User: The target is a hemin transport protein from Rhodanobacteraceae: MFGWLTCFGVPSRARSTAITTRWLALAPSGLFEGLGQLGGVLYLAASHPMDGDPDAPRGCIVEAAELAPLLATRHVGLTCAVTAEGPREWIDCVSGEGRIVARIYLLPDTDYLAWDRLFADALPSAPPDHRRPERMWLRACRARVVSFTRRQWAGLTVLGIGDAPISSLGLGVARDIAVSESIGIAA

The starting design is a 68-residue minibinder: SEKEAKKRIFRRMMYQFIKNSPDMSDEEFEKLAELFADMAPEFGLTREDLEEMRKEFRERREEMKRRR

Modelled complex:
């Protein structure tokens, strides 16, 4: 969907921007498969535990607590935007209740071919929440440059975090993103 | 180089907008192209780079419209 974006986070007057998003329905297993191929990305996770009992995905676990919000994913939004700081692309991971649980940004160091192949088998979906735009704001306390890892163990798909070497350009972009999200970058 | 990486990022963004917004009107496309032109100096693009890219983007958009 093409549109003009006036702000990120709190409504305010902003320079003209442009944004396009496509929405896909998928389960955490499909998300994990895609994430494990990307190389270095900027990961922002929701700072609050999810309300209620999320349907635990069958056969998926995470190796770090900061990855747990991804288990609630039922939709993703793939967004390209022109912002005041330059072009951005990201994935919104969204629960079945329409809340953003995580956001993952493309960096210059990301494997662009893998990014372009993300979720090729996922079905298009309507935007996940038709009610209130404020639920599309991520409430995170940290952004972290990571490289996701994916492996099989005892019949389970396991998502983890590996080393993410990053160029000076990539670090600069990650810092600009963190400023625009009003959060700090974790070491 | 960092300059070439910035050019690739800039070019990629325009292609993603064309791909993801097939219903964009001609007027909306020209406004988008103008927005990208305003950003180009920050990415080290010359006027010649921009003109070449705008021609390429129009051709790509017309191909997408023919496929509909």

What is the site like?

Model: It spans target strands around Ile19, Val82 and Glu89, a loop containing Pro108, and helices bearing Tyr112, Asp116 and Leu169, mixing nonpolar and charged surface. All structures and outcomes here are computed, with each effect judged from a predicted interface rather than measured.

User: What does I9Y+L32A do in the first round?

Model: The design is predicted to bind better and becomes the parent sequence, the one further changes build on. The start has no reliable placement, but now Tyr9, in the binder's first helix, rests against target Pro108 and Val173. Ala32, in the second helix, makes no lasting contact. The ring plausibly suits that nonpolar patch, though neither change is tested alone.

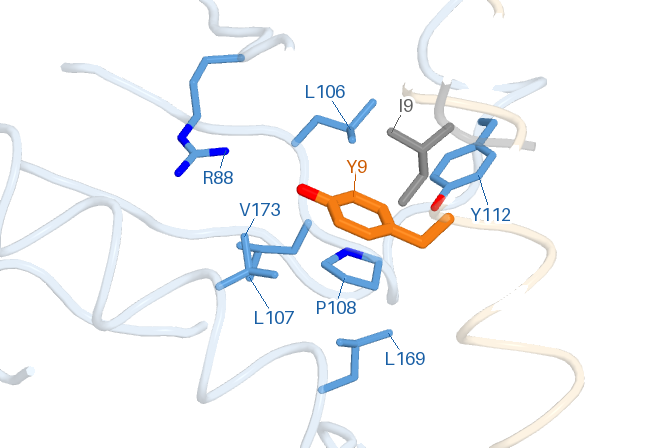
I9Y near target Pro108 and Val173, with the old side chain gray, the new one orange and target residues blue. Only one of the repeated predictions is pictured each time, with dashes for its possible hydrogen bonds; the text follows the consensus of the predictions, so the two can differ.

User: And R11S+F36M+F43W?

Model: The modelled interface improves greatly, and all three changes are kept. Trp43 lies against target Gly86 and Pro87, where its broad ring can cover more surface; Phe43 had no stable contact. Binder position 36 moves from target Pro87 to Val82, while position 11 stays unengaged. As the binder shifts, its Tyr9 gains a hydrogen bond to the target's Pro87 backbone.

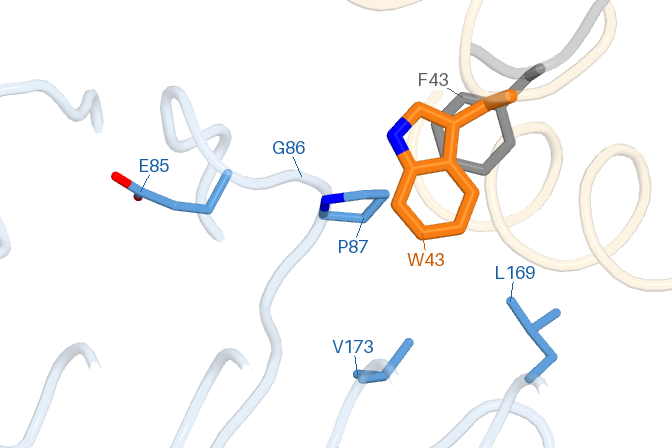
F43W by target Gly86 and Pro87, with the old binder overlaid on the new pose.

User: What about R12S+A32I+L35I?

Model: Predicted binding is about the same, so the parent sequence stays. Binder Arg12 gives up salt bridges to target Glu89 and Asp116, but Ser12 hydrogen-bonds to Glu89, perhaps compensating. Ile32 only grazes target Ala18, and Ile35 keeps the leucine's contact with target Val82 while losing Ser16.

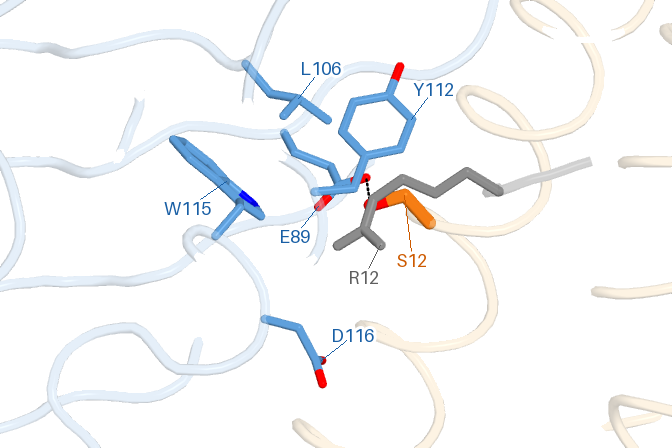
R12S near target Glu89, Tyr112 and Asp116.

User: How does M13N+Q16R fare?

Model: This pair is predicted to bind better and is carried forward. Where Gln16 touched target Cys80, Arg16 forms salt bridges with target Glu89 and Asp116, displacing binder Arg12 from that role. Asn13 trades methionine's contact with target Val82 for a hydrogen bond to Tyr112. Both seem suited to this polar area.

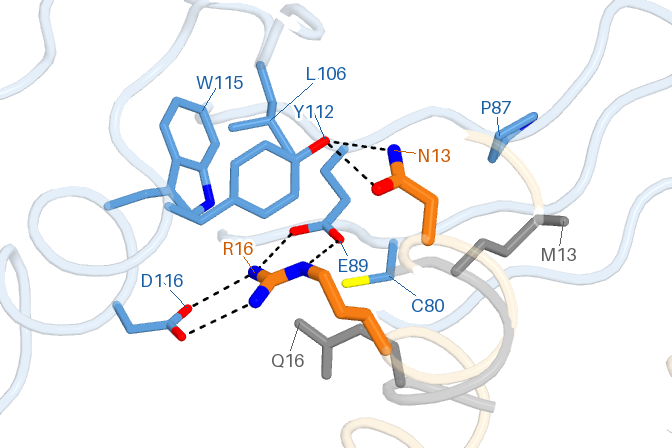
Q16R and M13N near target Pro87, Glu89, Tyr112 and Asp116.

User: And Y9K+N13T?

Model: The modelled interface deteriorates sharply. Lys9 loses the tyrosine's contacts with target Pro108, Leu169 and Val173 and puts a positive charge near target Arg88, a likely repulsion. Thr13 lacks the hydrogen bond to target Tyr112. Both changes are dropped.

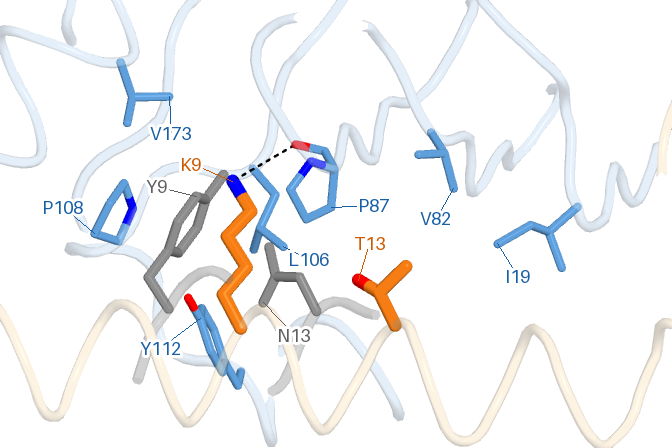
Y9K and N13T near target Pro87, Pro108 and Tyr112.

User: What comes of S21A+M39S?

Model: Predicted binding improves, giving a new parent sequence. The local contacts don't explain it: Ala21 loses serine's contact with target Thr20, and Ser39 just brushes target Ala84 where methionine met Val82. Smaller side chains may let the binder resettle, since its Glu2 and Lys6 now reach target Leu169 and its Tyr9 adds Leu106.

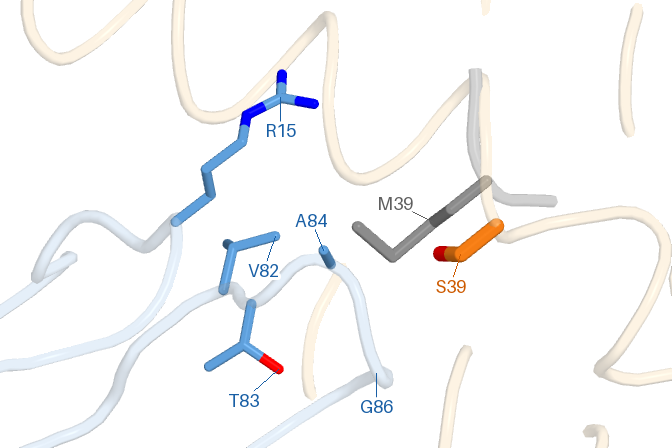
M39S near target Val82 and Ala84.

User: What does R12L+L35A do?

Model: It is predicted to bind much worse. In the current parent sequence, Arg12 again pairs with target Glu89 and Asp116, which uncharged leucine cannot do. Binder Leu35 covers target Arg15, Ser16, Val82, Thr83 and Ala84, whereas alanine reaches only Thr17 and Val82. Either loss could matter.

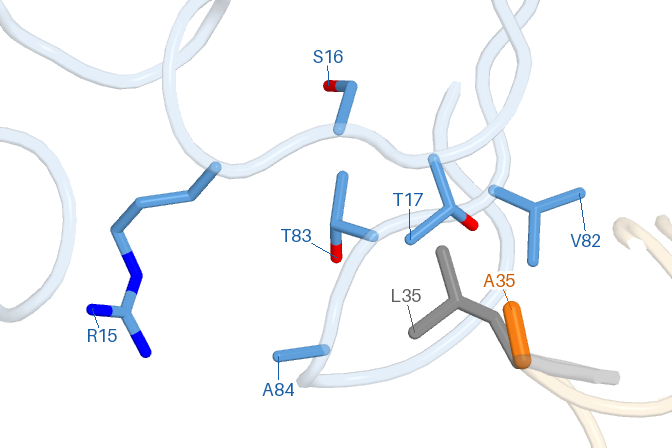
L35A near target Ser16, Val82 and Ala84.

User: And R12M+M36G?

Model: The modelled interface deteriorates badly, and the binder sits differently. Met12 forms no salt bridges and hardly reaches target Tyr112. Gly36 retains little of methionine's contact with target Val82, and glycine may also loosen the second helix.

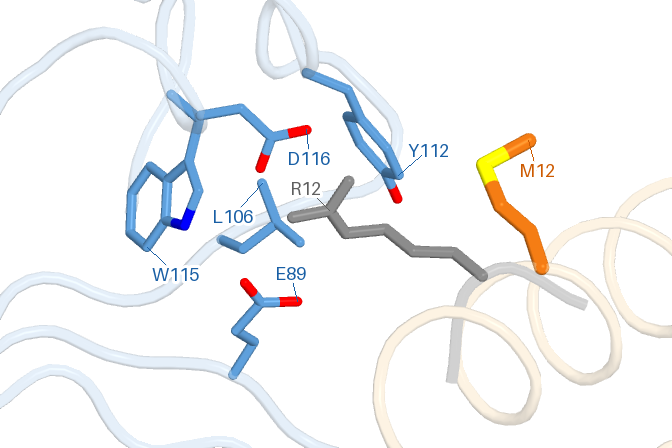
R12M near target Glu89, Tyr112 and Asp116.

User: How about M24A+K31A+L35A?

Model: Much worse binding is predicted. Binder Met24, in a loop, had only a faint contact to lose. Ala31, however, forfeits lysine's hydrogen bond to the target's Ser16 backbone, and Ala35 touches just target Thr17. Together these probably weaken the second helix's hold.

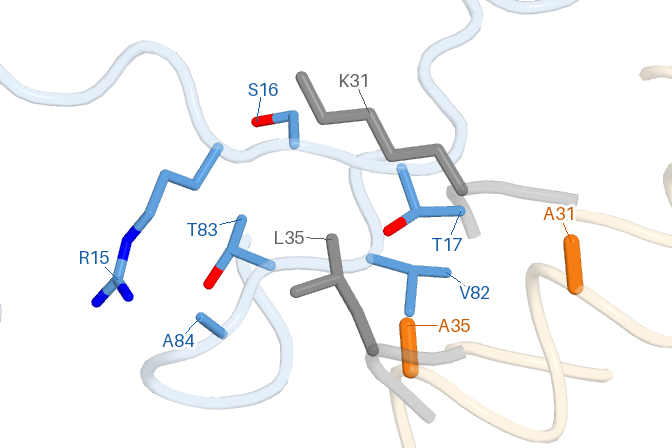
L35A and K31A near target Ser16, Thr17 and Val82.

User: What happens with D23G+L35A?

Model: The modelled interface deteriorates steeply. Binder position 23 has no persistent contact either way, while Ala35 keeps only target Val82, which binder Ala32 stops touching. This points toward leucine's bulk being needed, although glycine could also destabilize the first helix.

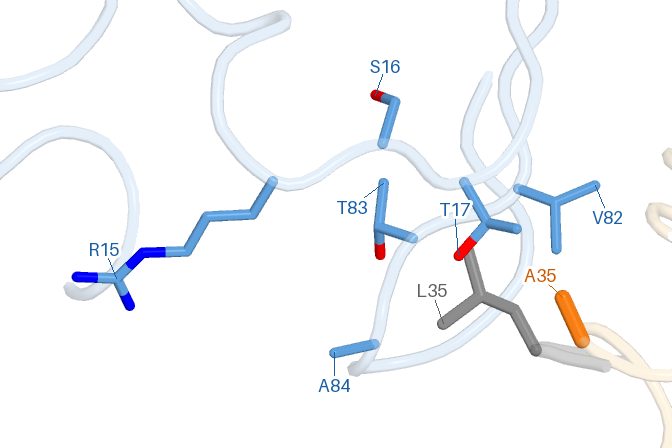
L35A near target Val82, Thr83 and Ala84.

User: And E2D+Y9G+R12Y?

Model: The design is predicted to bind far worse and can no longer be placed reliably. In the parent sequence, Glu2 meets target Leu169, Tyr9 spans target Pro87, Leu106, Leu107, Pro108 and Val173, and Arg12 supplies salt bridges. Removing both ring and charge plausibly unmoors the first helix.

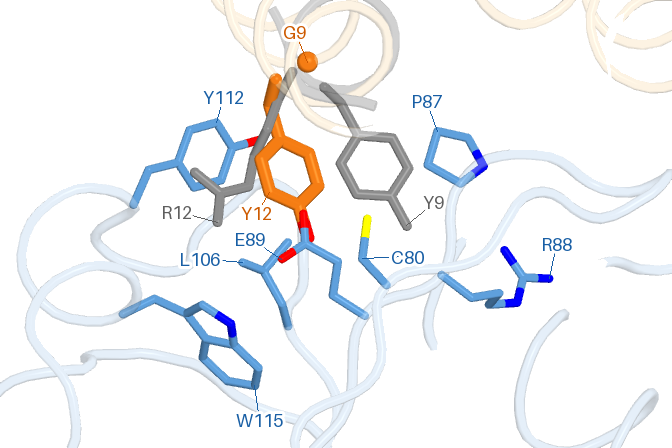
R12Y and Y9G near target Pro87 and Glu89, with the variant overlaid on the earlier pose.

User: What about R12L+M24A?

Model: Predicted binding is far worse. Leu12 touches target Tyr112 but loses the salt bridges, and binder Tyr9 loses its hydrogen bond as the pose moves. Binder position 24 is marginal before and after, so the missing arginine is the likelier cause.

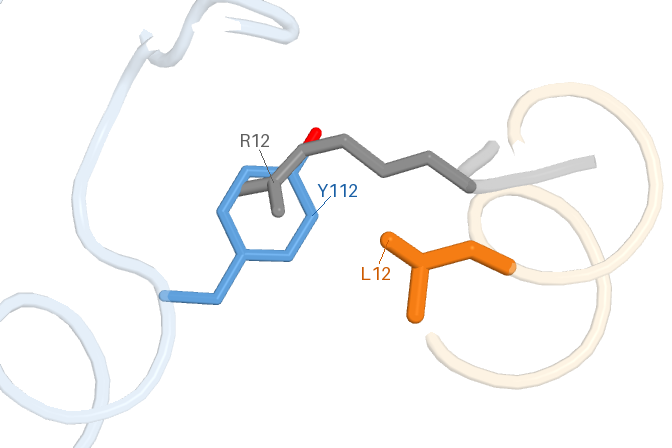
R12L beside target Tyr112, with the old binder overlaid on the new pose.

User: And R12L+K31A?

Model: The modelled interface deteriorates severely. Leu12 again keeps only target Tyr112, and Ala31 lets go of target Ser16 and Thr17. Each helix loses a polar attachment, so their effects can't be separated.

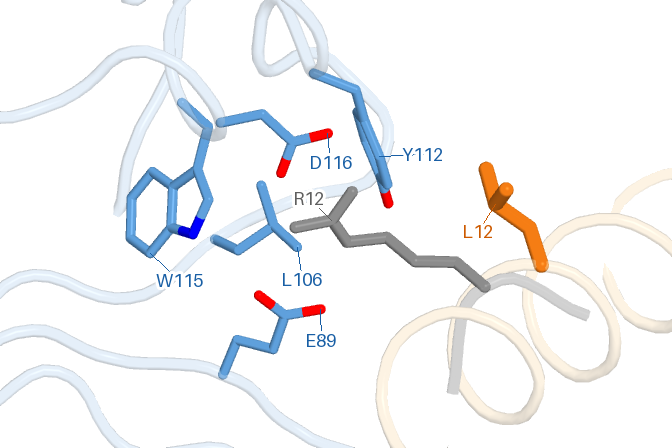
R12L near target Glu89, Tyr112 and Asp116.

User: What does A5M+N20S+E62R give?

Model: Predicted binding is essentially unchanged, and the parent sequence stands. Met5 reaches target Pro108, Asp109 and Ser167, where alanine only skimmed Leu169. Ser20 weakens asparagine's contacts with target Ile19 and Thr20, and position 62, in the binder's third helix, stays uninvolved. Gain and loss may cancel, or both may be minor.

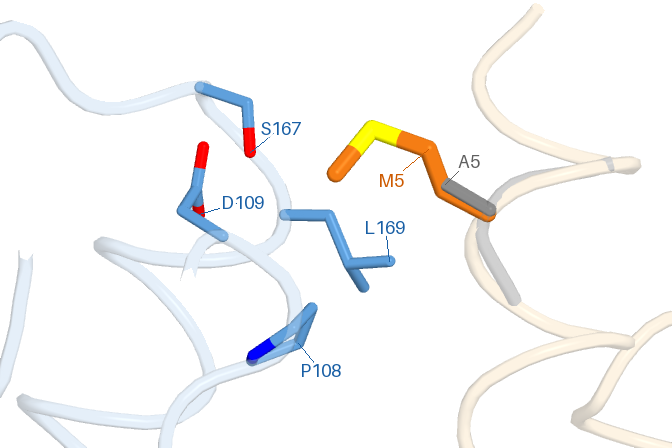
A5M near target Pro108, Asp109 and Ser167.

User: How does R16Y+M24W fare?

Model: It is predicted to bind much worse. Tyr16 still touches target Cys80 but cannot replace arginine's salt bridges to Glu89 and Asp116. Trp24 finds no stable contact despite its size. The acidic pair appears to favor charge over an aromatic ring.

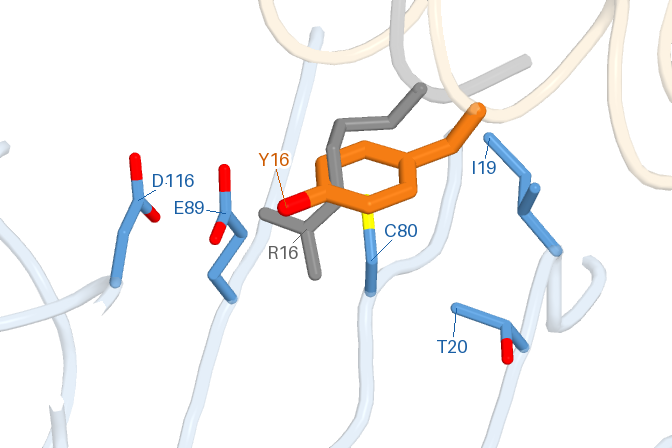
R16Y near target Cys80, Glu89 and Asp116.

User: And R12Y+S39I?

Model: The modelled interface deteriorates greatly. Tyr12 meets target Tyr112 without the salt bridges. Ile39 sits more firmly against target Ala84 than serine did, but the binder shifts, and its Glu2 and Lys6 leave target Leu169.

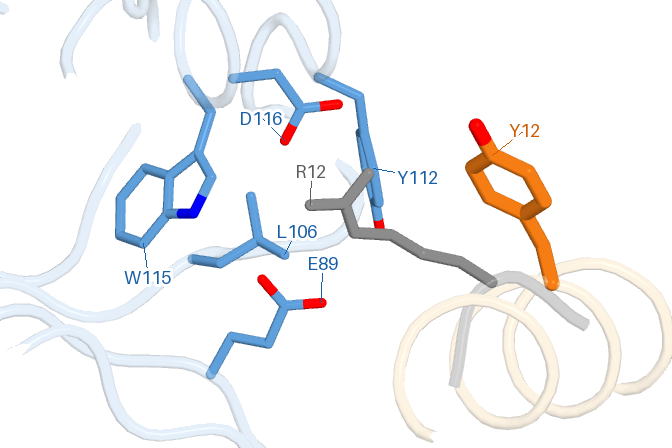
R12Y near target Glu89, Tyr112 and Asp116.

User: Which design is best overall?

Model: The parent sequence from round six, carrying I9Y+R11S+M13N+Q16R+S21A+L32A+F36M+M39S+F43W: SEKEAKKRYFSRNMYRFIKNAPDMSDEEFEKAAELMADSAPEWGLTREDLEEMRKEFRERREEMKRRR

It is predicted to bind far better than the start, with a confidently modelled interface.

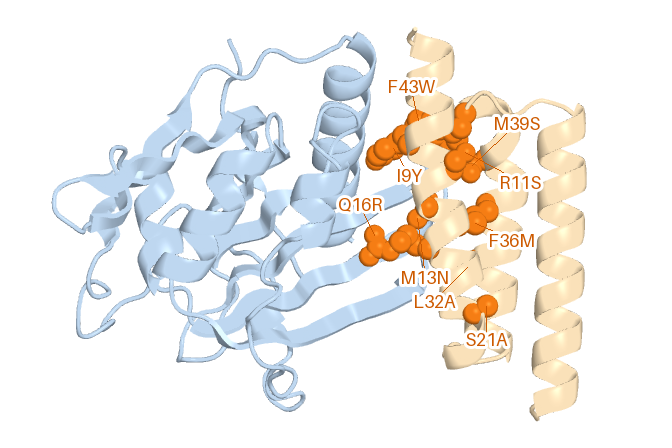
The final complex, target pale blue and binder pale orange, with side chains differing from the start as orange spheres.

User: What does this target want from a binder?

Model: On the first helix, the predictions favor tyrosine at position 9, nestled among target Pro87, Leu106, Pro108 and Val173, and arginines at 12 and 16 facing target Glu89 and Asp116. Binder Asn13 adds a hydrogen bond, now to the target's Ala81 backbone.

On the second helix, they favor nonpolar Leu35 and Met36 against target Val82, Trp43 over target Gly86 and Pro87, Lys31 at the target's Ser16 backbone, and a small residue at 39.

They disfavor lysine or glycine at binder position 9, alanine at 31 or 35, glycine at 36, and nonpolar or aromatic replacements for either arginine, though serine at 12 is tolerated in an earlier parent sequence. Because every round combines changes, these preferences for individual positions remain inferences.